Tuning a minibinder against mouse Tudor-interacting repair regulator protein

The target is mouse Tudor-interacting repair regulator protein: MSTTTVPELKQISREEAMRLGPGWSHSCHAMLYAANPGQLFGRIPMRFSVLMQMRFDGLLGFPGGFVDRRFWSLEDGLNRVLGLGLGGLRLTEADYLSSHLTEGPHRVVAHLYARQLTLEQLHAVEISAVHSRDHGLEVLGLVRVPLYTQKDRVGGFPNFLSNAFVSTAKYQLLFALKVLNMMPSEKLAEALASATEKQKKALEKLLPPSS

The starting design is an 86-residue minibinder: GMTFFQELFKIIQWFYDEMHENPDDEEEQEKIYEEFLELLAELAEKHNVNIGVNYDKESGGIVRIYIYDRDTGIEILSIVFRVLRR

The predicted pose of the binder on its target:
């Protein structure tokens, strides 16, 4: 097994996605992020804070949900699912980033939107989200995702990637970081390899020694 | 073993559930909050991190947790949630 084994999902264009038949479900999610000024002597590394949801089932995910295409455009459906939970923030077609076909027996196309905010705007979104109706039903809280690759005992992007994610959220995160140039491809590969190795070692401790 | 995040998640979930089971009992809420801080302190020592907590009763019980690597001071993670319904 390769140490970089997050399965690639097939990307399709927005136009191709809109031509999928009625048997396909559409999900729309938003990656909200902000540039975070570092405080280090000498060199200040570029850092971003990416907002994700911490769900009651222990899974990490992006804000969003399924959109009923019979009644809503992708954007109107996304904004309807988000409601006032993001402080009245409304995503537009300009925020559209990608569409991917999901793995498995279900016919789902996952759409991702991305919007850069200021730190003050990100803070306002967090406050609105914890006051929303959805908070306390499926969402326990919000997490700012650490985007540094330093290996440590507790944090850093490699350790974060070893947690469990909802559906396609892990792939979408990695895809967005690459295409938005928020993290170099080499560092993304290193972080993924490190997370995969930790998962492999944890599994090996649960198994009897090979004979 | 559980990761740091998994251990932190269980502490947060316990705190959330206990506060919601006691929505009108401020004395019990204070005891629950003190126990929450003790659990975080134990977690911080176990993993060699610093944990800061901000608890704002007046905004519906918004809780912010900040986690820093004790050696570098770099912010590892931050989490926000709300524990009071009113």
């Amino acid at each position: 097994m390769s140490t970089t084994t997050v399965p690639e999902l097939k990307q399709i264009s927005r136009e191709e996605a809109m031509r999928l038949g009625p048997g396909w479900s559409h999900s729309c999610h938003a990656m909200l992020y902000a540039a975070n000024p570092g405080q280090l002597f000498g060199r200040i590394p570029m850092r971003f804070s990416v907002l994700m949801q911490m769900r009651f089932d222990g899974l990490l995910g992006f804000p969003g949900g399924f959109v009923d295409r019979r009644f809503w455009s992708l954007e109107d459906g996304l904004n309807r699912v988000l409601g006032l939970g993001l402080g009245g923030l409304r995503l537009t077609e300009a925020d559209y980033l990608s569409s991917h076909l999901t793995e498995g027996p279900h016919r789902v196309v996952a759409h991702l939107y991305a919007r850069q905010l200021t730190l003050e705007q990100l803070h306002a979104v967090e406050i609105s989200a914890v006051h929303s109706r959805d908070h306390g039903l499926e969402v326990l809280g919000l997490v700012r995702v650490p985007l540094y690759t330093q290996k440590d005992r507790v944090g850093g992007f490699p350790n974060f990637l070893s947690n469990a994610f909802v559906s396609t959220a892990k792939y979408q995160l990695l895809f967005a970081l690459k295409v938005l140039n928020m993290m170099p491809s080499e560092k993304l590969a290193e972080a993924l390899a490190s997370a995969t190795e930790k998962q492999k070692k944890a599994l090996e401790k649960l198994l009897p020694p090979s004979s | 073993g559980m990761t740091f995040f998994q251990e932190l998640f269980k502490i947060i979930q316990w705190f959330y559930d206990e506060m919601h089971e006691n929505p009108d009992d401020e004395e019990e809420q204070e005891k629950i909050y003190e126990e929450f801080l003790e659990l975080l302190a134990e977690l911080a020592e176990k993993h060699n991190v610093n944990i800061g907590v901000n608890y704002d009763k007046e905004s519906g019980g918004i809780v912010r947790i900040y986690i820093y690597d004790r050696d570098t001071g770099i912010e590892i993670l931050s989490i926000v949630f709300r524990v009071l319904r009113r």

The binder's first helix covers a hydrophobic target patch formed by Met54, Phe56, Leu60 and Leu140. Its third strand pairs with the target backbone at Leu142 and Arg144, beside a target helix bearing Glu126, Val130 and His131. All structures and changes in binding described here are computed predictions, unconfirmed by measurement. Each candidate is made from, and compared with, the current lead, the best design so far.

The first candidate combines F5M and V80R and is predicted to weaken binding greatly. In the starting design, binder Phe5 rests on target Met54, Leu60 and Asn163, and binder Val80 on target Glu126, Val130 and Leu142. The candidate cannot be placed reliably on the target. Burying a charge at position 80 is a plausible cause, though either mutation could contribute.

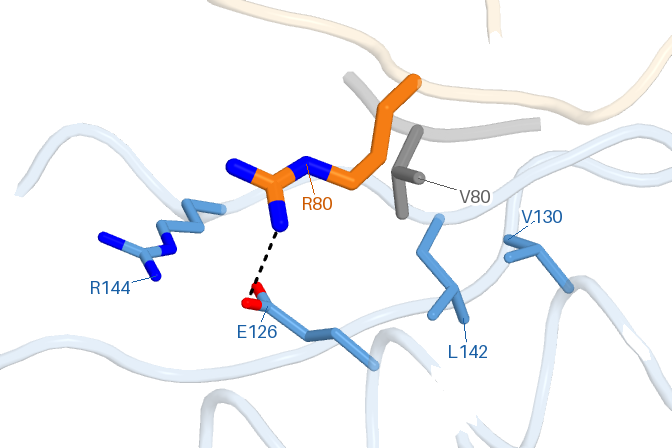
V80R, with the old side chain in gray, the new one in orange, and target Glu126, Val130, Leu142 and Arg144 in blue. Dashes in these pictures mark polar contacts in a single prediction; some don't hold up in repeat predictions, and the text doesn't count them.

F9W with L77D is also computed to be strongly unfavorable. In the binder helix, Trp9 keeps target Met54 and hydrogen-bonds to the Arg55 backbone, but gives up Phe56 and Leu140. On the binder strand, Asp77 loses leucine's packing against target Val143 and Pro146. Both losses of nonpolar contact may matter.

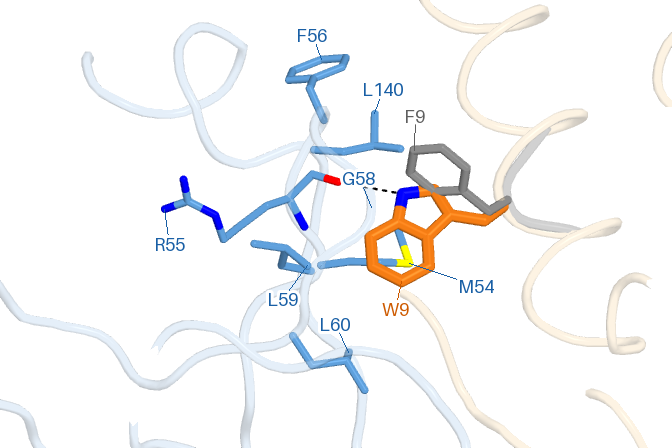
F9W among target Met54, Arg55, Phe56, Leu60 and Leu140.

Pairing D69R with R82T is predicted to weaken binding sharply. Binder loop residue 69 no longer sets a like charge near target Asp152 and now hydrogen-bonds to Gln150. Binder Thr82 keeps target Val130 but loses His131 and the hydrogen bonds to Val130 and His135. The two effects cannot be separated.

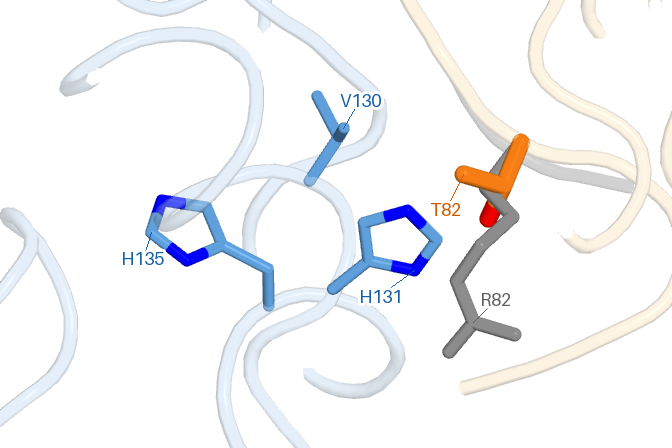
R82T beside target Val130, His131 and His135.

R82I alone is computed to be slightly favorable and becomes the current lead. This third-strand position sheds its hydrogen bonds and retains only target Val130, a neighbor that may suit a nonpolar side chain. Binder Asp69 also picks up target Tyr148 and Gln150, so the small gain need not be local.

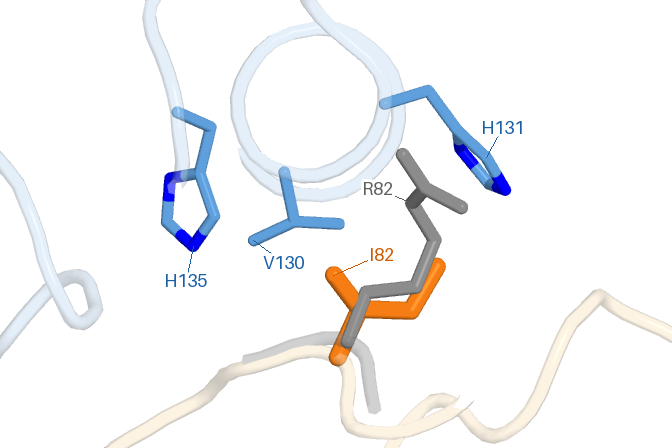
R82I beside target Val130, His131 and His135.

D71Q leaves predicted binding essentially unchanged and is not kept. In the current lead, binder Asp71 forms a salt bridge from its loop to target Lys151, which the neutral glutamine only grazes. That bridge appears dispensable, although new hydrogen bonds from binder Arg85 to the target backbone may compensate.

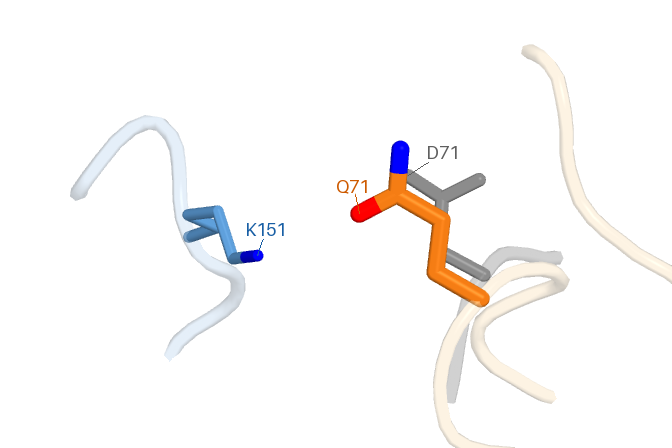
D71Q near target Lys151.

Together, R64E, T72R and I79M are predicted to weaken binding severely. In the current lead, binder Arg64 bonds to target His123 and Glu126, binder Thr72 bonds to target Tyr148, and binder Ile79 meets target Met54 and Val143. No dependable complex emerges for the candidate. Turning the salt bridge with target Glu126 into a repulsion is one possible reason.

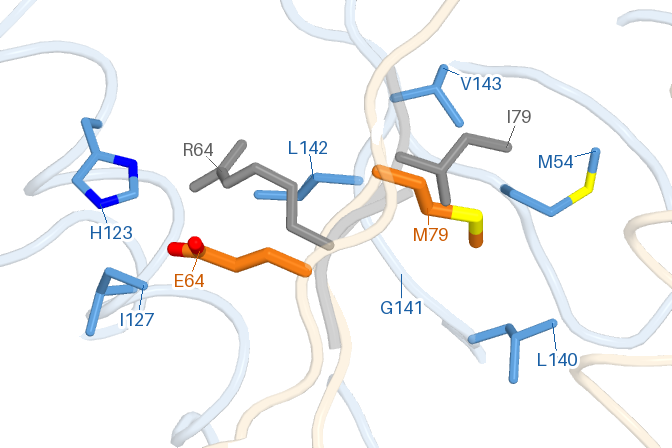
I79M and R64E with target Met54, His123, Ile127 and Val143.

I82L is computed to be about neutral, so isoleucine stays. Binder Leu82 keeps target Val130 and reaches His135, restoring a backbone hydrogen bond, while binder Val80 loses its packing against target Leu142. These changes may offset each other.

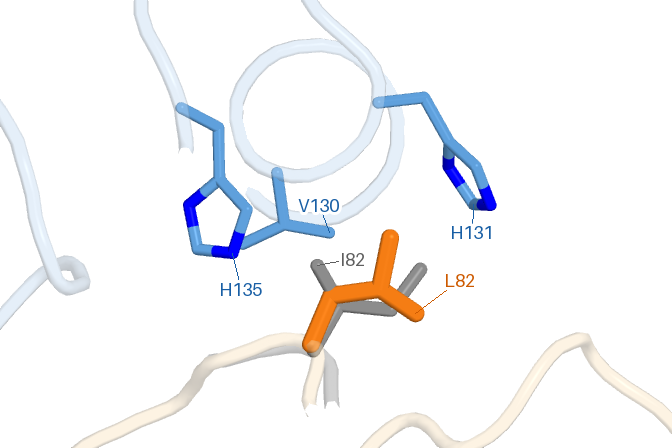
I82L beside target Val130, His131 and His135.

The candidate carrying F9Q, L77M and V80I is predicted to weaken binding. Binder Gln9 loses target Phe56 and Gly58, binder Met77 loses leucine's contact with target Val143, and binder Ile80 keeps valine's partners. The binder shifts, and its Arg64 loses the bonds to target His123 and Glu126. A polar amide on the hydrophobic patch is a reasonable suspect.

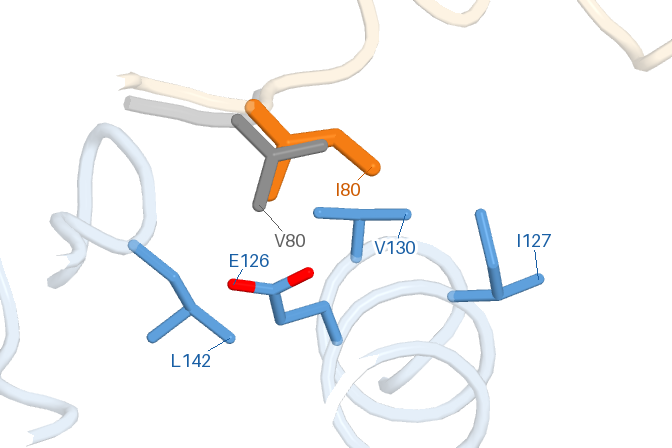
V80I among target Glu126, Ile127, Val130 and Leu142.

Combining F5L, I62V and V80I is predicted to strengthen binding, and all three enter the current lead. Binder Leu5 keeps the ring's partners and adds target Phe160, while nearby binder Thr3 settles against target Ser162 and Asn163. On the second strand, binder Val62 draws back from target Ile127 and His131, and binder Ile80 preserves valine's contacts. Better seating of the helix could explain the gain, but no mutation is isolated.

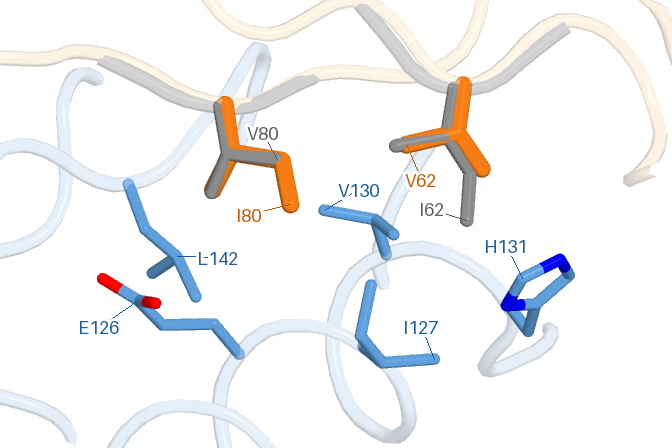
V80I and I62V with target Glu126, Ile127, Val130, His131 and Leu142.

F9V, T72W and I82T are computed to be unfavorable as a set. Binder Val9 falls short of target Phe56 and Gly58, binder Trp72 trades a hydrogen bond with target Tyr148 for contact with Arg43 and Ile44, and binder Thr82 loses target His131. As with glutamine, the result suggests that position 9 benefits from a ring spanning the patch.

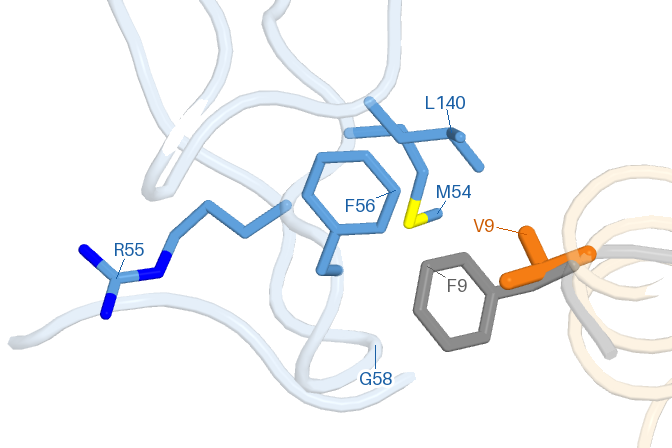
F9V among target Met54, Phe56, Gly58 and Leu140.

On its own, I80S is predicted to weaken binding drastically. Binder Ile80 lies against target Glu126, Val130 and Leu142 and pairs with the Leu142 backbone. With serine, the binder's placement becomes uncertain. Serine has the same backbone groups, so the likely loss is the branched nonpolar side chain, which both fills space and favors a strand conformation.

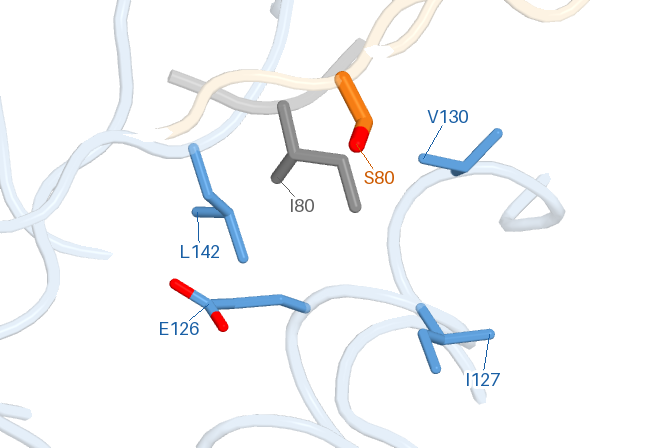
I80S among target Glu126, Ile127, Val130 and Leu142.

A candidate with T3N, F4H and V62Y is computed to be unfavorable. Binder Asn3 replaces threonine's packing with added hydrogen bonds to target Asn159 and Ser162, binder residue 4 stays peripheral, and binder Tyr62 gains contact with target Ile127. Elsewhere, binder Arg64 and Leu77 lose target His123 and Pro146, respectively. Added hydrogen bonds need not pay, since polar groups must give up water to form them.

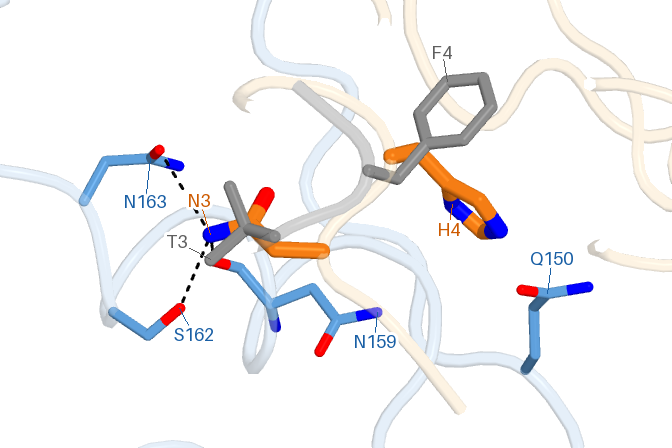
T3N and F4H near target Gln150, Asn159, Ser162 and Asn163.

I79V with I82R is predicted to strengthen binding slightly, and both are carried forward. Binder Val79 contacts target Met54 as well as Val143, where the outgoing isoleucine meets only Val143. Binder Arg82 recovers its hydrogen bonds to target Val130 and His135. Because removing this arginine is slightly favorable in the starting design, the gain may reflect valine or the altered surroundings.

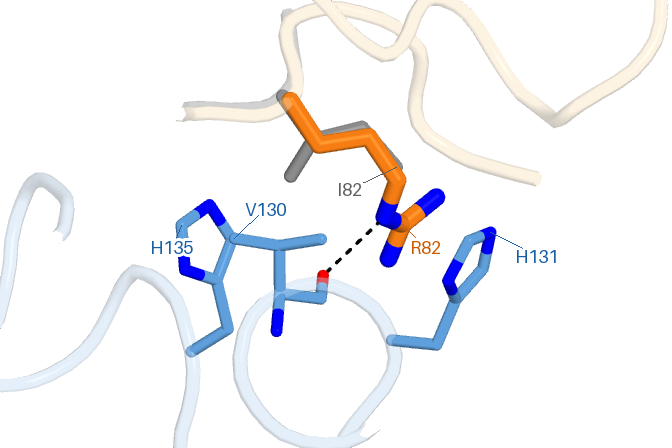
I82R beside target Val130, His131 and His135.

The pair I12M and L77M is computed to be favorable and joins the current lead. Each keeps its partners: target Met54 and Leu140 for binder helix residue 12, and target Pro146 for binder strand residue 77. Binder Leu5 and Phe81 gain contact with target Met54 and Leu140, respectively. Flexible methionines may let the hydrophobic surfaces settle together, though their own contacts do not explain the gain.

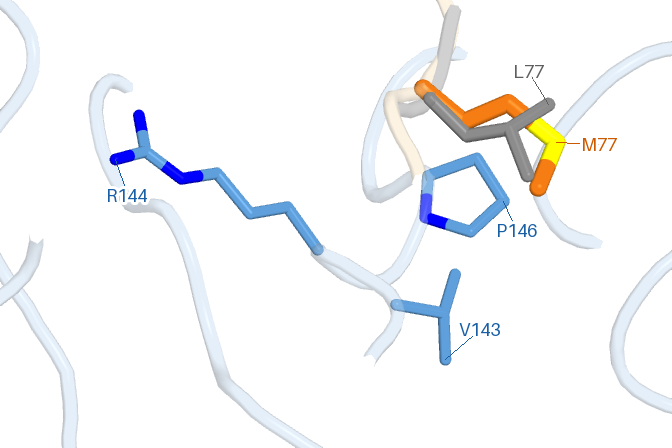
L77M beside target Val143, Arg144 and Pro146.

With D69F and I74V, predicted binding hardly moves, and the current lead stands. Binder Phe69 gives up hydrogen bonds to target Tyr148 and Gln150 while lying against Pro45 and Tyr148. Binder residue 74 moves from target Tyr148 to Gln39 and Ile44. This loop seems able to exchange partners at little cost.

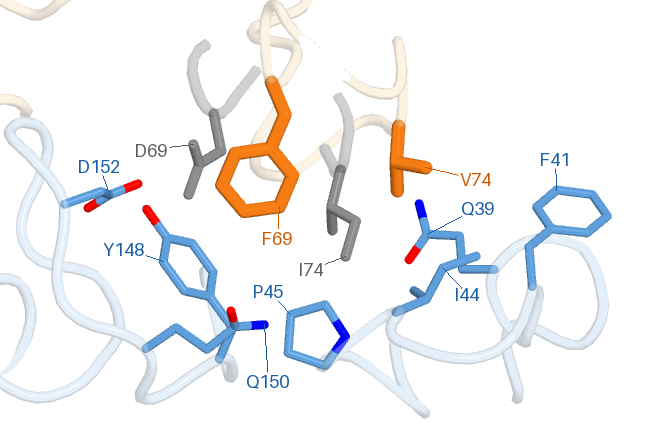
D69F and I74V with target Gln39, Ile44, Pro45, Tyr148 and Gln150.

T3H plus V79F is predicted to weaken binding. Binder His3 leaves target Ser162 and Asn163 for Lys198. Binder Phe79 keeps valine's partners, but binder Leu5 and Met12 lose target Met54 and Leu140, respectively. The larger ring may crowd the helix, and losing threonine's hydrogen bond may add to the cost.

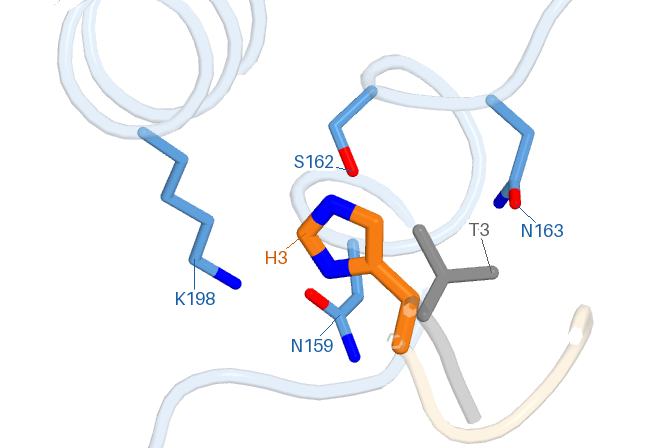
T3H near target Asn159, Ser162, Asn163 and Lys198.

Introducing D69Y and S78Y is computed to be unfavorable. Binder Tyr69 exchanges hydrogen bonds with target Tyr148 and Gln150 for one to the Gly155 backbone. Binder Tyr78 retains backbone pairing with target Arg144 and adds packing there. Losses elsewhere, including the bond from binder Arg64 to target His123, may outweigh these additions.

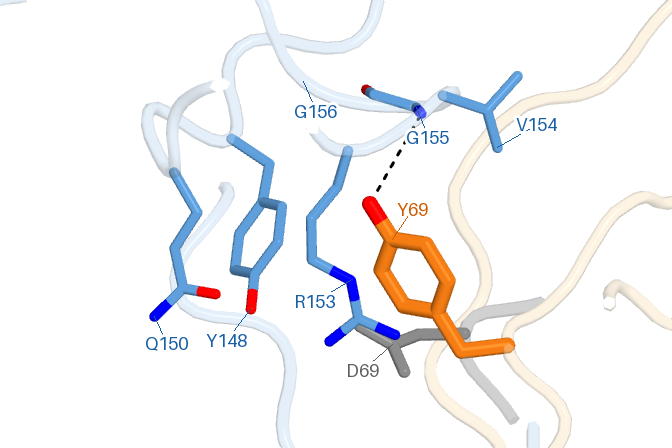
D69Y near target Tyr148, Gln150, Arg153 and Gly155.

F9Y and T72S together are computed to be roughly neutral and are not adopted. Binder Tyr9 keeps phenylalanine's partners and adds hydrogen bonds to the target backbone at Arg55 and Phe56. Binder Ser72 preserves threonine's bond to target Tyr148. Both mutations conserve the original chemistry, which probably explains the similar outcome.

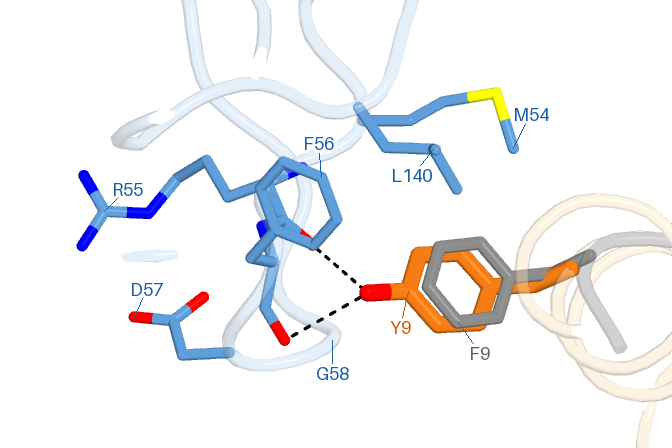
F9Y among target Met54, Arg55, Phe56, Gly58 and Leu140.

The best design carries F5L, I12M, I62V, L77M, I79V and V80I, with binder Arg82 restored. It has a confidently modelled interface and is predicted to bind far more strongly than the start: GMTFLQELFKIMQWFYDEMHENPDDEEEQEKIYEEFLELLAELAEKHNVNIGVNYDKESGGVVRIYIYDRDTGIEIMSVIFRVLRR

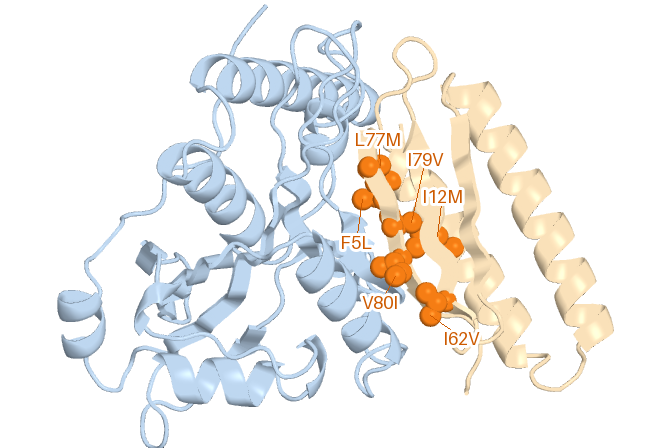
The final complex, with the target in pale blue, the binder in pale orange and side chains that differ from the start as orange spheres.

For this target, the predictions favor a nonpolar helix face over target Met54, Phe56, Leu60 and Leu140, with leucine at binder position 5, phenylalanine or tyrosine at 9 and methionine at 12. They also favor a strand paired with target Leu142 and Arg144, carrying methionine at binder position 77, a compact branched residue at 79, and isoleucine or valine at 80. Position 80 has the clearest evidence, while most other preferences come from combined mutations.

Around this core, the favored designs keep binder Thr3 against target Asn163 and binder Arg64 beside target Glu126. Binder position 82 accepts arginine, isoleucine or leucine, and the loop from 69 to 74 tolerates several substitutions. The predictions argue against serine at binder position 80 and, less directly, against arginine there, acids at 64 or 77, bulky rings at 78 or 79, and glutamine, valine or tryptophan at 9.